Client: My starting design is a 91-residue minibinder aimed at a type III secretion system chaperone from Mailhella.

Target: MASPLQQTADIITRAAGWEHATPDEEGCFHFSLEGGLDFSLFSPENRTGILLSSLGKAPESDEEVRRLAALAAGCLKKRRSVFSIGEHGLELHRAFPLSSASESFLIPEVRDFLNDLAWWKRQISGGGASMNKSSSPFSLPFGNWFPG

Starting design: MSKRYRVEVTRSGYPVEWMARPGEEVEAYSVRVEREDGEEIPNDDFLEVVELAVEAFEREVGAKPPKWHFGPPSPKPNPKYIDFAFERPKQ

Predicted complex (target, then binder):
């Protein structure tokens, strides 16, 4: 009988049309998408599922830390993924109860997380008006994902 | 009249056990910034709001926050206030 975390991973892979995923030696699932949208799924206490992605190294200056914090504050009305700045660098995560990991619950959660991840990657890498300002949305395996 | 902000620092258990590394103990703080007039915090003020939160944390704790979490722990955002979650290793 598959664990709740494995069942969660299976829902994601079936919906996305990906191959069956197996966890690493620590029980974490790793997913790589085109355009650098990589994320992990794990559950350190076997009750809460966590979607996690790295957004890179923490900035060295207090000025940049405060700029990112102000952006995060501005997102609170629209984006439910949690942005973190700390000793492990910049991270984005979402937590959800594993008992709620039905397809109808989980797919919107993963889609929203990936949309937030794409948005954050643009903010961090495009800190000025970069040549990438009209960048097209990444093609996501969840059908009609579209940033913007 | 200029906007005035109220800032409250509270020692809390958030973020909690699922974000702490195994064997790590942390002191978690919630810092709330809200307008005294009860109105929404305008986007133009968000940098000021961050500075107010960091200053309040430094005043209470005596150090800058080494780790920040930005995201709603609650099921819905409240545009009239912003909560910052700060943590540091337990001393």
């Amino acid at each position: 009988m598959a664990s709740p975390l494995q069942q969660t991973a299976d829902i994601i892979t079936r919906a996305a049309g990906w191959e069956h995923a197996t966890p690493d030696e620590e029980g974490c699932f790793h997913f790589s998408l085109e355009g650098g949208l990589d994320f992990s799924l794990f559950s350190p206490e076997n009750r809460t599922g966590i979607l996690l992605s790295s957004l890179g190294k923490a900035p060295e200056s207090d000025e940049e830390v405060r700029r990112l914090a102000a952006l995060a504050a501005g997102c609170l009305k629209k984006r439910r993924s949690v942005f973190s700045i700390g000793e492990h660098g910049l991270e984005l995560h979402r937590a959800f109860p594993l008992s709620s990991a039905s397809e109808s619950f989980l797919i919107p959660e993963v889609r929203d997380f990936l949309n937030d991840l794409a948005w954050w990657k643009r903010q961090i890498s495009g800190g000025g008006a970069s040549m990438n300002k009209s960048s097209s949305p990444f093609s996501l395996p969840f059908g009609n994902w579209f940033p913007g | 009249m200029s906007k005035r902000y109220r800032v409250e620092v509270t020692r809390s258990g958030y973020p909690v056990e699922w974000m702490a590394r195994p064997g790590e103990e942390v002191e978690a703080y919630s810092v709330r910034v809200e307008r005294e007039d009860g109105e929404e915090i305008p986007n133009d003020d968000f940098l000021e709001v961050v500075e107010l939160a960091v200053e309040a944390f430094e005043r209470e704790v005596g150090a800058k926050p080494p780790k920040w979490h930005f995201g709603p722990p609650s099921p819905k955002p409240n545009p009239k206030y912003i909560d910052f979650a700060f943590e540091r290793p337990k001393q």

How does it sit on the target?

Consultant: It has no reliably predicted placement. Every structure and binding effect here comes from computation, not from experiment. Each candidate is compared with the reference, the best design so far.

Client: What do E40->L, in a loop, and L47->D, in the first helix, do?

Consultant: The candidate scores below the starting design, which stays the reference. Neither has a dependable pose, so contacts cannot explain the drop.

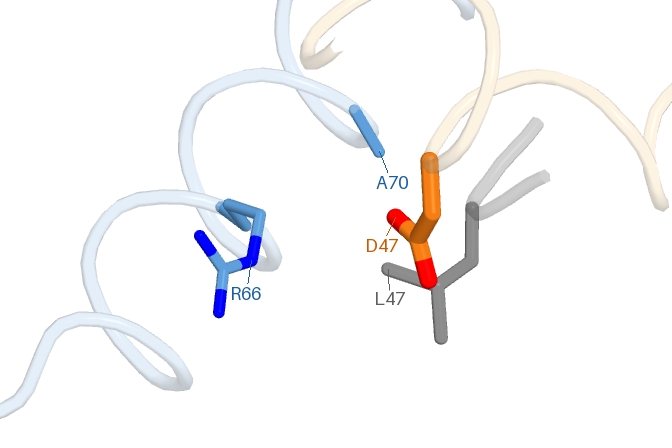
L47->D near target R66 and A70, with the old side chain gray, the new one orange and target residues blue. Each close-up shows one of several predicted models, with close polar atoms joined by dashes; the text goes by what most predictions agree on, which may be fewer bonds.

Client: And F46->T in that helix, with F70->I in the third strand?

Consultant: Predicted affinity is far higher, and this becomes the reference. The binder now takes a definite pose. Its T46 hydrogen bonds to the backbone of target A70 and rests against target A70 and A73. Binder I70 covers target A69, A72 and A73, while its backbone pairs with that of target F83. Smaller side chains plausibly fit this alanine-rich helix more closely than phenylalanines, though neither edit is tested alone.

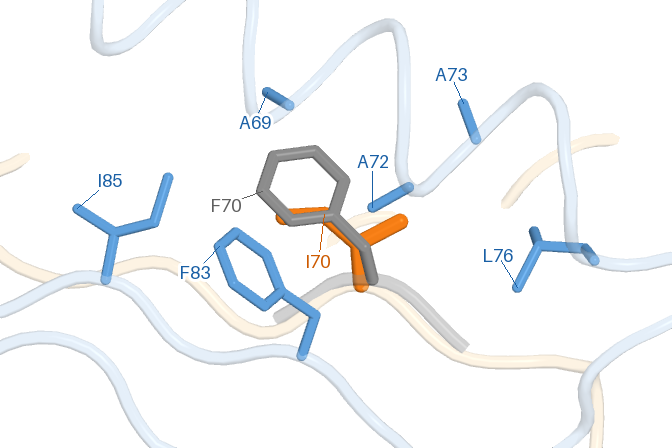
F70->I among target A69, A72, A73, L76, F83 and I85.

Client: What about the loop edits K3->R and P72->E?

Consultant: They are predicted to be tolerated, with no gain, so the reference stands. Binder position 3 has no lasting contact either way. Binder P72 lies against target R80, whereas glutamate only grazes target L76, R80 and V82, forming no salt bridge.

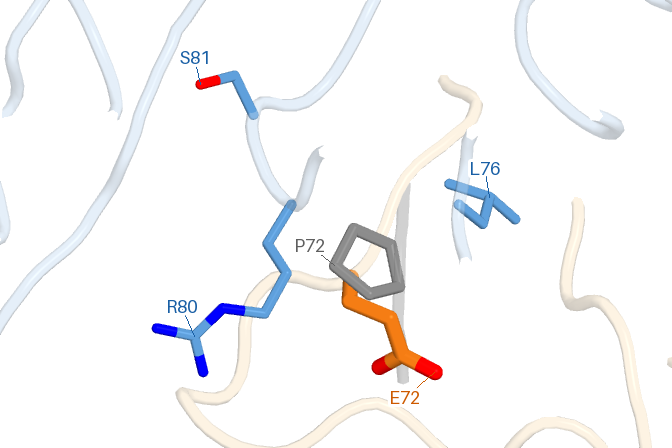
P72->E beside target L76, R80 and S81.

Client: How does W68->V, in the third strand, fare with the loop edit P79->K?

Consultant: The pair is predicted to be severely damaging, and the pose becomes uncertain. In the reference, binder W68 nestles against target V65, A69 and I85 and shares a backbone hydrogen bond with that isoleucine, while binder P79 just brushes target K77. Valine may be too small for the hydrophobic patch, but this candidate cannot separate the edits.

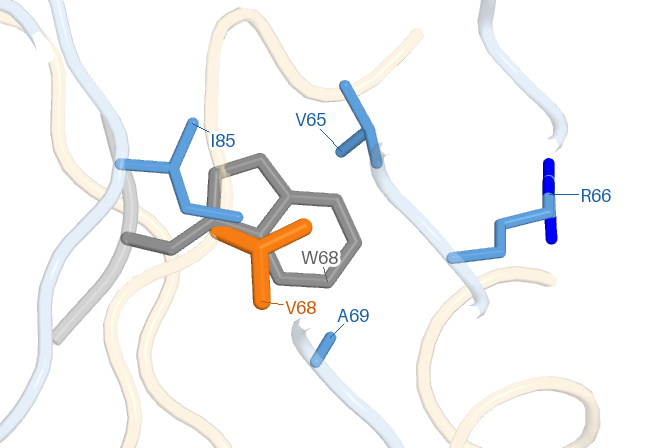
W68->V with target V65, R66, A69 and I85.

Client: Suppose the helix takes N43->E and V54->R.

Consultant: Predicted affinity is lower. Binder N43 skims target G74 and K77, and glutamate keeps only the glycine contact. Binder position 54 makes no steady contact before or after. Elsewhere, binder V50 loses its packing with target R66, and binder W68 with target I85, suggesting a disturbed fit.

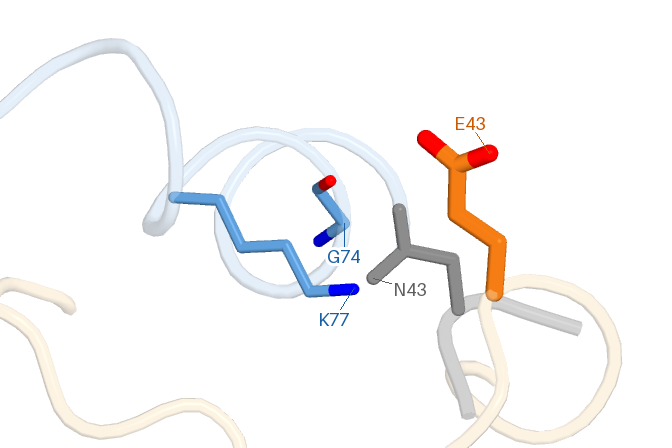
N43->E near target G74 and K77.

Client: And N43->Q alone?

Consultant: It scores level with the reference and is not kept. Glutamine reaches target G74 and hydrogen bonds to its backbone, but the added bond brings no computed benefit.

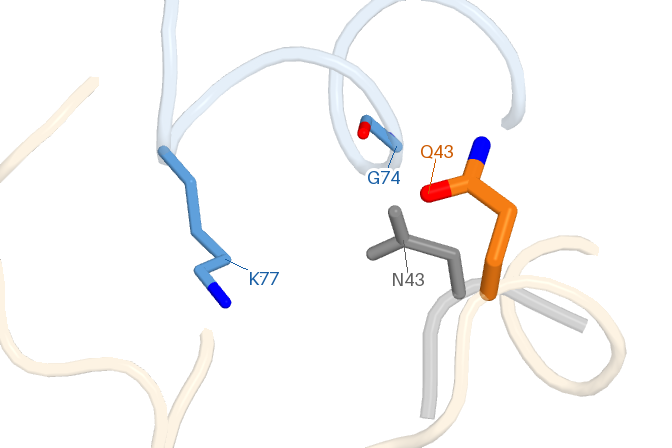
N43->Q beside target G74 and K77.

Client: What happens with R21->S in a loop and H69->F in the third strand?

Consultant: Predicted affinity is essentially unchanged, and the reference stays. Serine gives up the arginine's hydrogen bond and packing with target H88 and its salt bridge to target E91. Phenylalanine trades the histidine's hydrogen bond to target S84 for packing against target V82, S84 and H93. The lost contacts may matter little, or the ring may compensate.

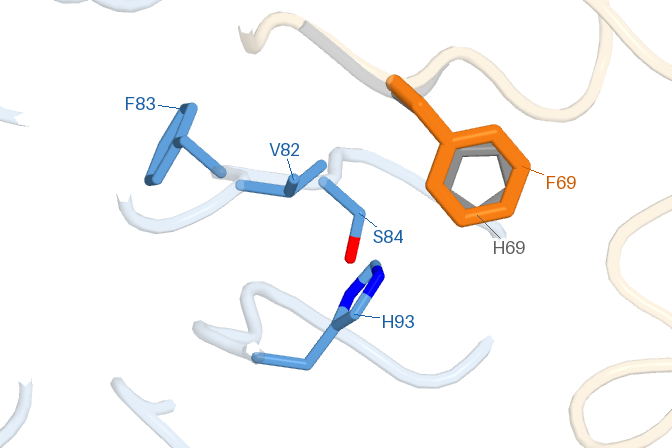
H69->F with target V82, F83, S84 and H93.

Client: How about V50->R in the helix and P66->Y in the third strand?

Consultant: That is computed to be highly unfavorable, leaving no trustworthy pose. Binder V50 normally sits against target R66, A69 and A70, and binder P66 lightly touches target I85, G86 and E87. A long, positive side chain beside target R66 could crowd and repel it, though the bulky tyrosine may also contribute.

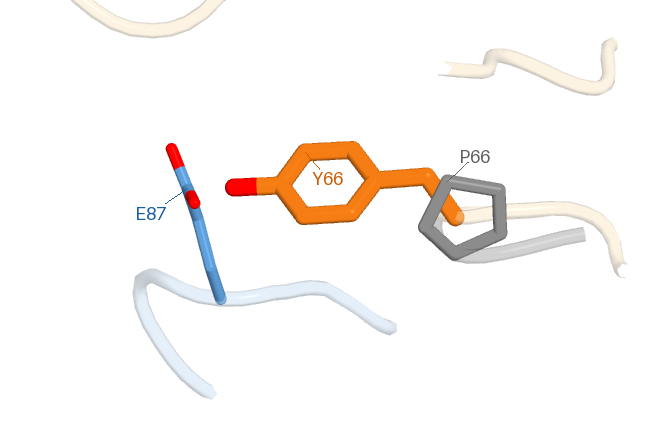
P66->Y near target E87, with the variant laid onto the earlier design's pose.

Client: What of R21->G and K76->R, both in loops?

Consultant: The pair is predicted to be tolerated but is not adopted. Binder position 21 again loses target H88 and E91, and position 76 loses a faint touch on target R80. The salt bridge from binder R21 appears dispensable.

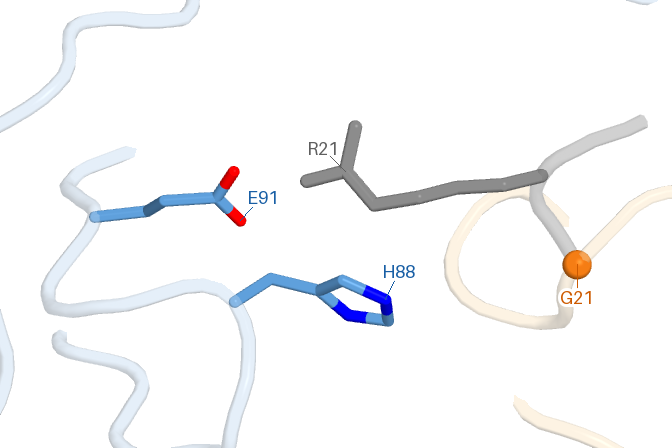
R21->G beside target H88 and E91.

Client: Does N43->L change anything?

Consultant: It scores about the same, so asparagine stays. Leucine leans on target G74, but as with glutamine, closer contact there earns nothing.

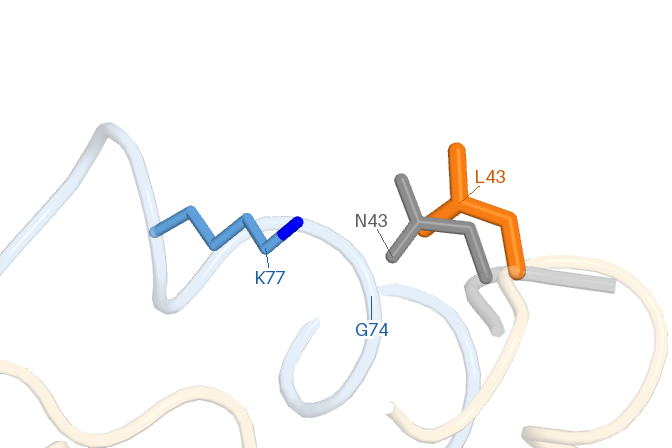
N43->L with target G74 and K77.

Client: And K76->D with I82->V, in the fourth strand?

Consultant: Together they are predicted to strengthen binding, and both enter the reference. Binder position 76 still only grazes target R80, and binder position 82 still meets target A73. Aspartate may suit the nearby arginine better than lysine does, and binder E24 no longer sits near the like-charged target E87. Neither edit can be credited alone.

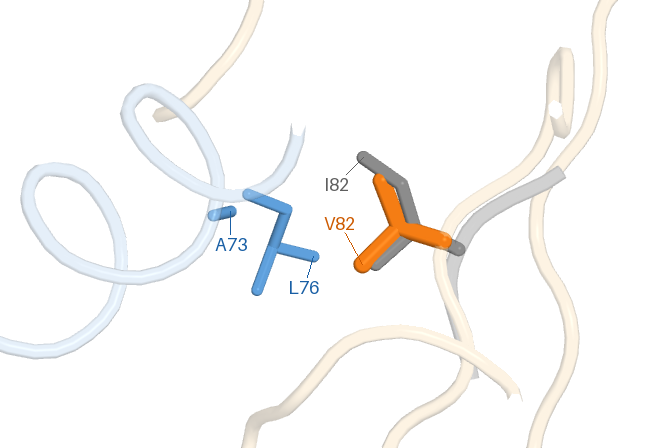
I82->V near target A73 and L76.

Client: What does I70->H do to that reference?

Consultant: Predicted affinity is much lower. Isoleucine contacts target A69 and A72 and pairs with the backbone of target F83, while histidine retains only A72. Binder H69 also loses its hydrogen bond to target S84. New contacts, including a salt bridge from binder E58 to target R66, do not compensate. The site seems to prefer a branched aliphatic side chain to a ring.

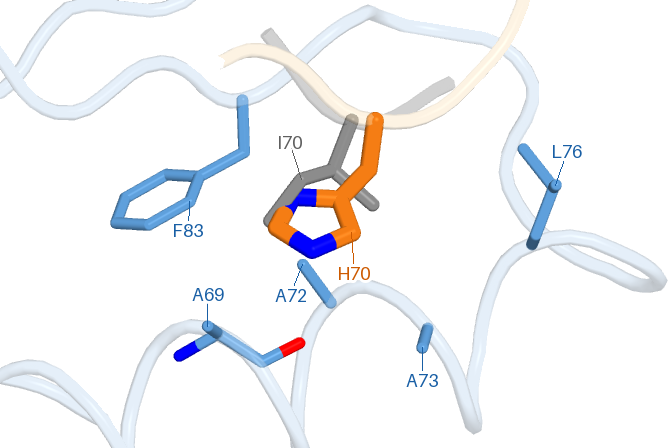
I70->H among target A69, A72, A73, L76 and F83.

Client: And E51->W, in the helix?

Consultant: It is predicted to weaken binding greatly. Both side chains lie against target R66, but only glutamate forms a salt bridge with it, so the charge pairing probably matters.

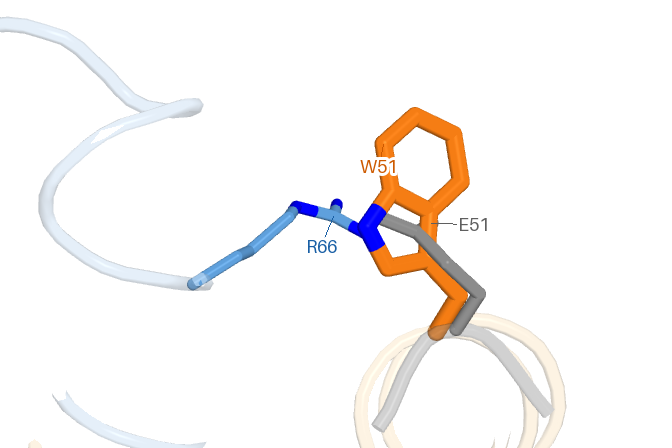
E51->W beside target R66.

Client: How does the loop edit W18->S do with H69->I?

Consultant: The candidate scores far below the reference. Serine loses the tryptophan's packing against target I50 and its hydrogen bond to target H93. Isoleucine cannot replace the histidine's hydrogen bond and merely skims target V82, F83 and S84. Either loss along the target's strands could be responsible.

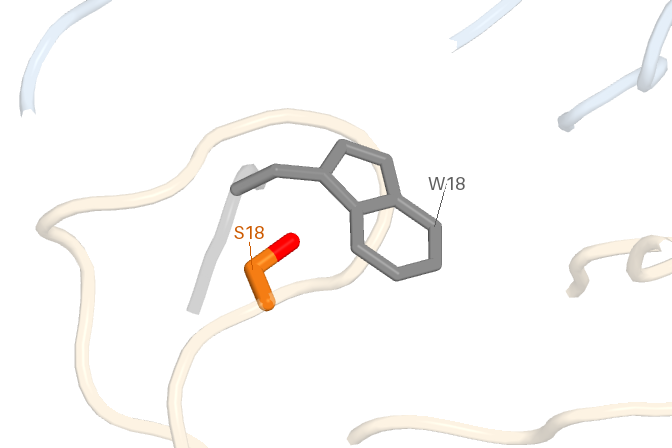
W18->S, with the old binder laid onto the new pose and no target residue close enough to draw.

Client: What about L47->V with P72->S?

Consultant: They are computed to be unfavorable. Binder L47 presses against target R66 and A70, while the shorter valine scarcely reaches that alanine. Serine exchanges the proline's packing with target R80 for glancing contact with target L76 and R80. Looser packing is a likely cause, despite a new contact between binder P79 and target K77.

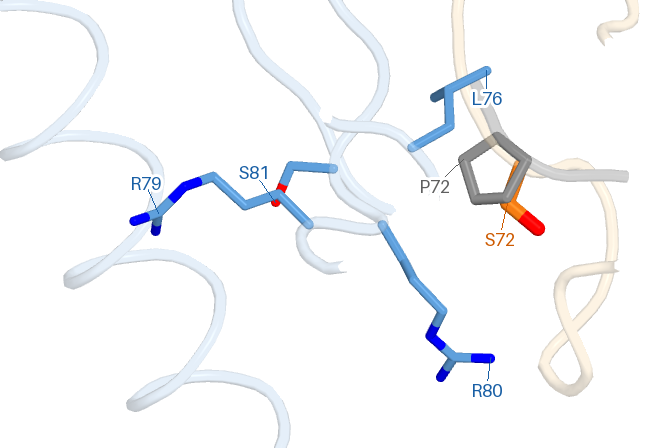
P72->S near target L76, R79, R80 and S81.

Client: And H69->E with the loop edit S74->Q?

Consultant: Predicted affinity is sharply lower. Glutamate rests on target V82 without the hydrogen bond to target S84, and binder position 74 loses its backbone hydrogen bond to target R80. Binder W18 also leaves target I50. The damage could come from either edit.

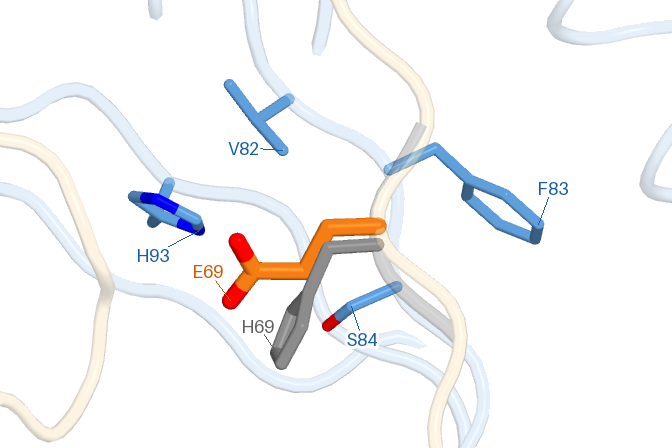
H69->E with target V82, F83, S84 and H93.

Client: What does W68->Q do by itself?

Consultant: It is predicted to be very damaging. Glutamine keeps both the backbone bond and the packing with target I85, but loses target V65 and A69. Strand pairing alone seems insufficient without the tryptophan's broad hydrophobic surface.

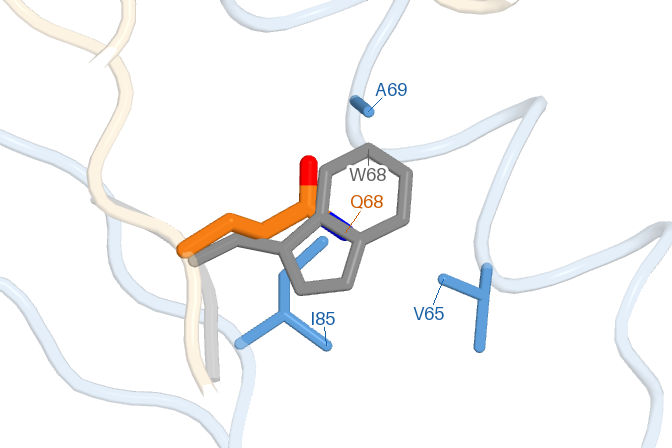
W68->Q beside target V65, A69 and I85.

Client: How about L47->A and V82->M?

Consultant: This scores far below the reference. Alanine loses target R66 and hardly touches target A70, while methionine keeps the contact with target A73. That fits a need for leucine's reach, although binder position 47 is never edited alone.

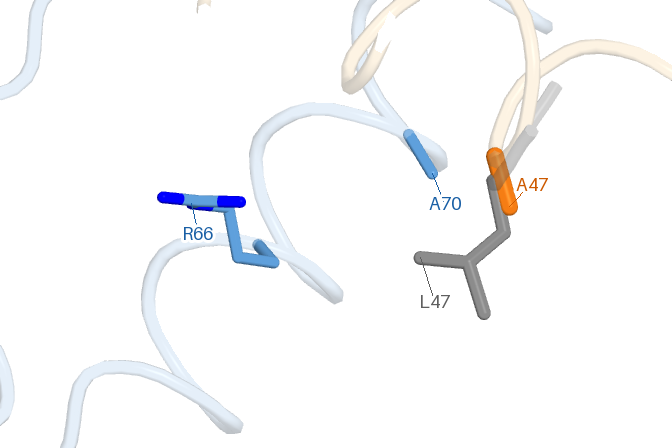
L47->A near target R66 and A70.

Client: And P66->V?

Consultant: It is predicted to be advantageous and joins the reference. Like proline, valine only brushes target I85, G86 and E87, so local contacts do not explain the gain. Elsewhere, binder M19 now meets target H93 and binder E24 hydrogen bonds to target H88, perhaps through a small backbone adjustment.

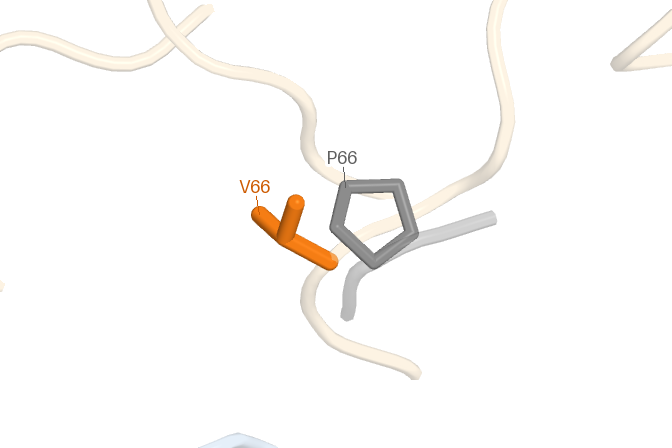
P66->V, with no target residue close enough to draw.

Client: Which design is best overall?

Consultant: The one carrying F46->T, P66->V, F70->I, K76->D and I82->V. Its predicted affinity is far higher than the starting design's, and its interface is modelled with confidence.

Final design: MSKRYRVEVTRSGYPVEWMARPGEEVEAYSVRVEREDGEEIPNDDTLEVVELAVEAFEREVGAKPVKWHIGPPSPDPNPKYVDFAFERPKQ

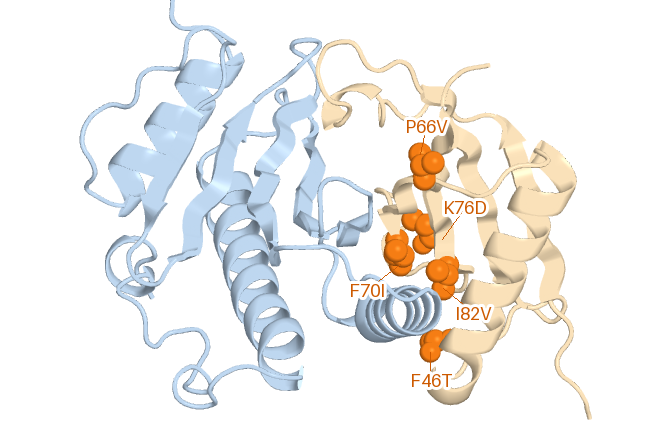
The whole final complex, with the target pale blue, the binder pale orange and side chains that differ from the start as orange spheres.

Client: So what does this target want from a binder?

Consultant: The predictions favor a strand that pairs with the backbone of target F83 and I85, carrying a large aromatic at binder position 68 and a branched aliphatic at 70 to cover the neighboring target helix. On the binder's helix, they favor a small hydrogen-bonding T46 and hydrophobic L47 and V50 against the target's alanines, with acidic E51 facing target R66. Binder V66 helps, as do D76 and V82 together. Binder W18 and H69 look worth keeping, though that evidence comes from paired edits, and phenylalanine at 69 is tolerated in one pair.

Extra contacts from binder positions 21 and 43 appear to offer little. The predictions argue against shrinking binder W68, putting a ring at position 70 or replacing the acid at 51 with a bulky neutral residue, and, less directly, against shortening binder L47 or putting arginine at position 50.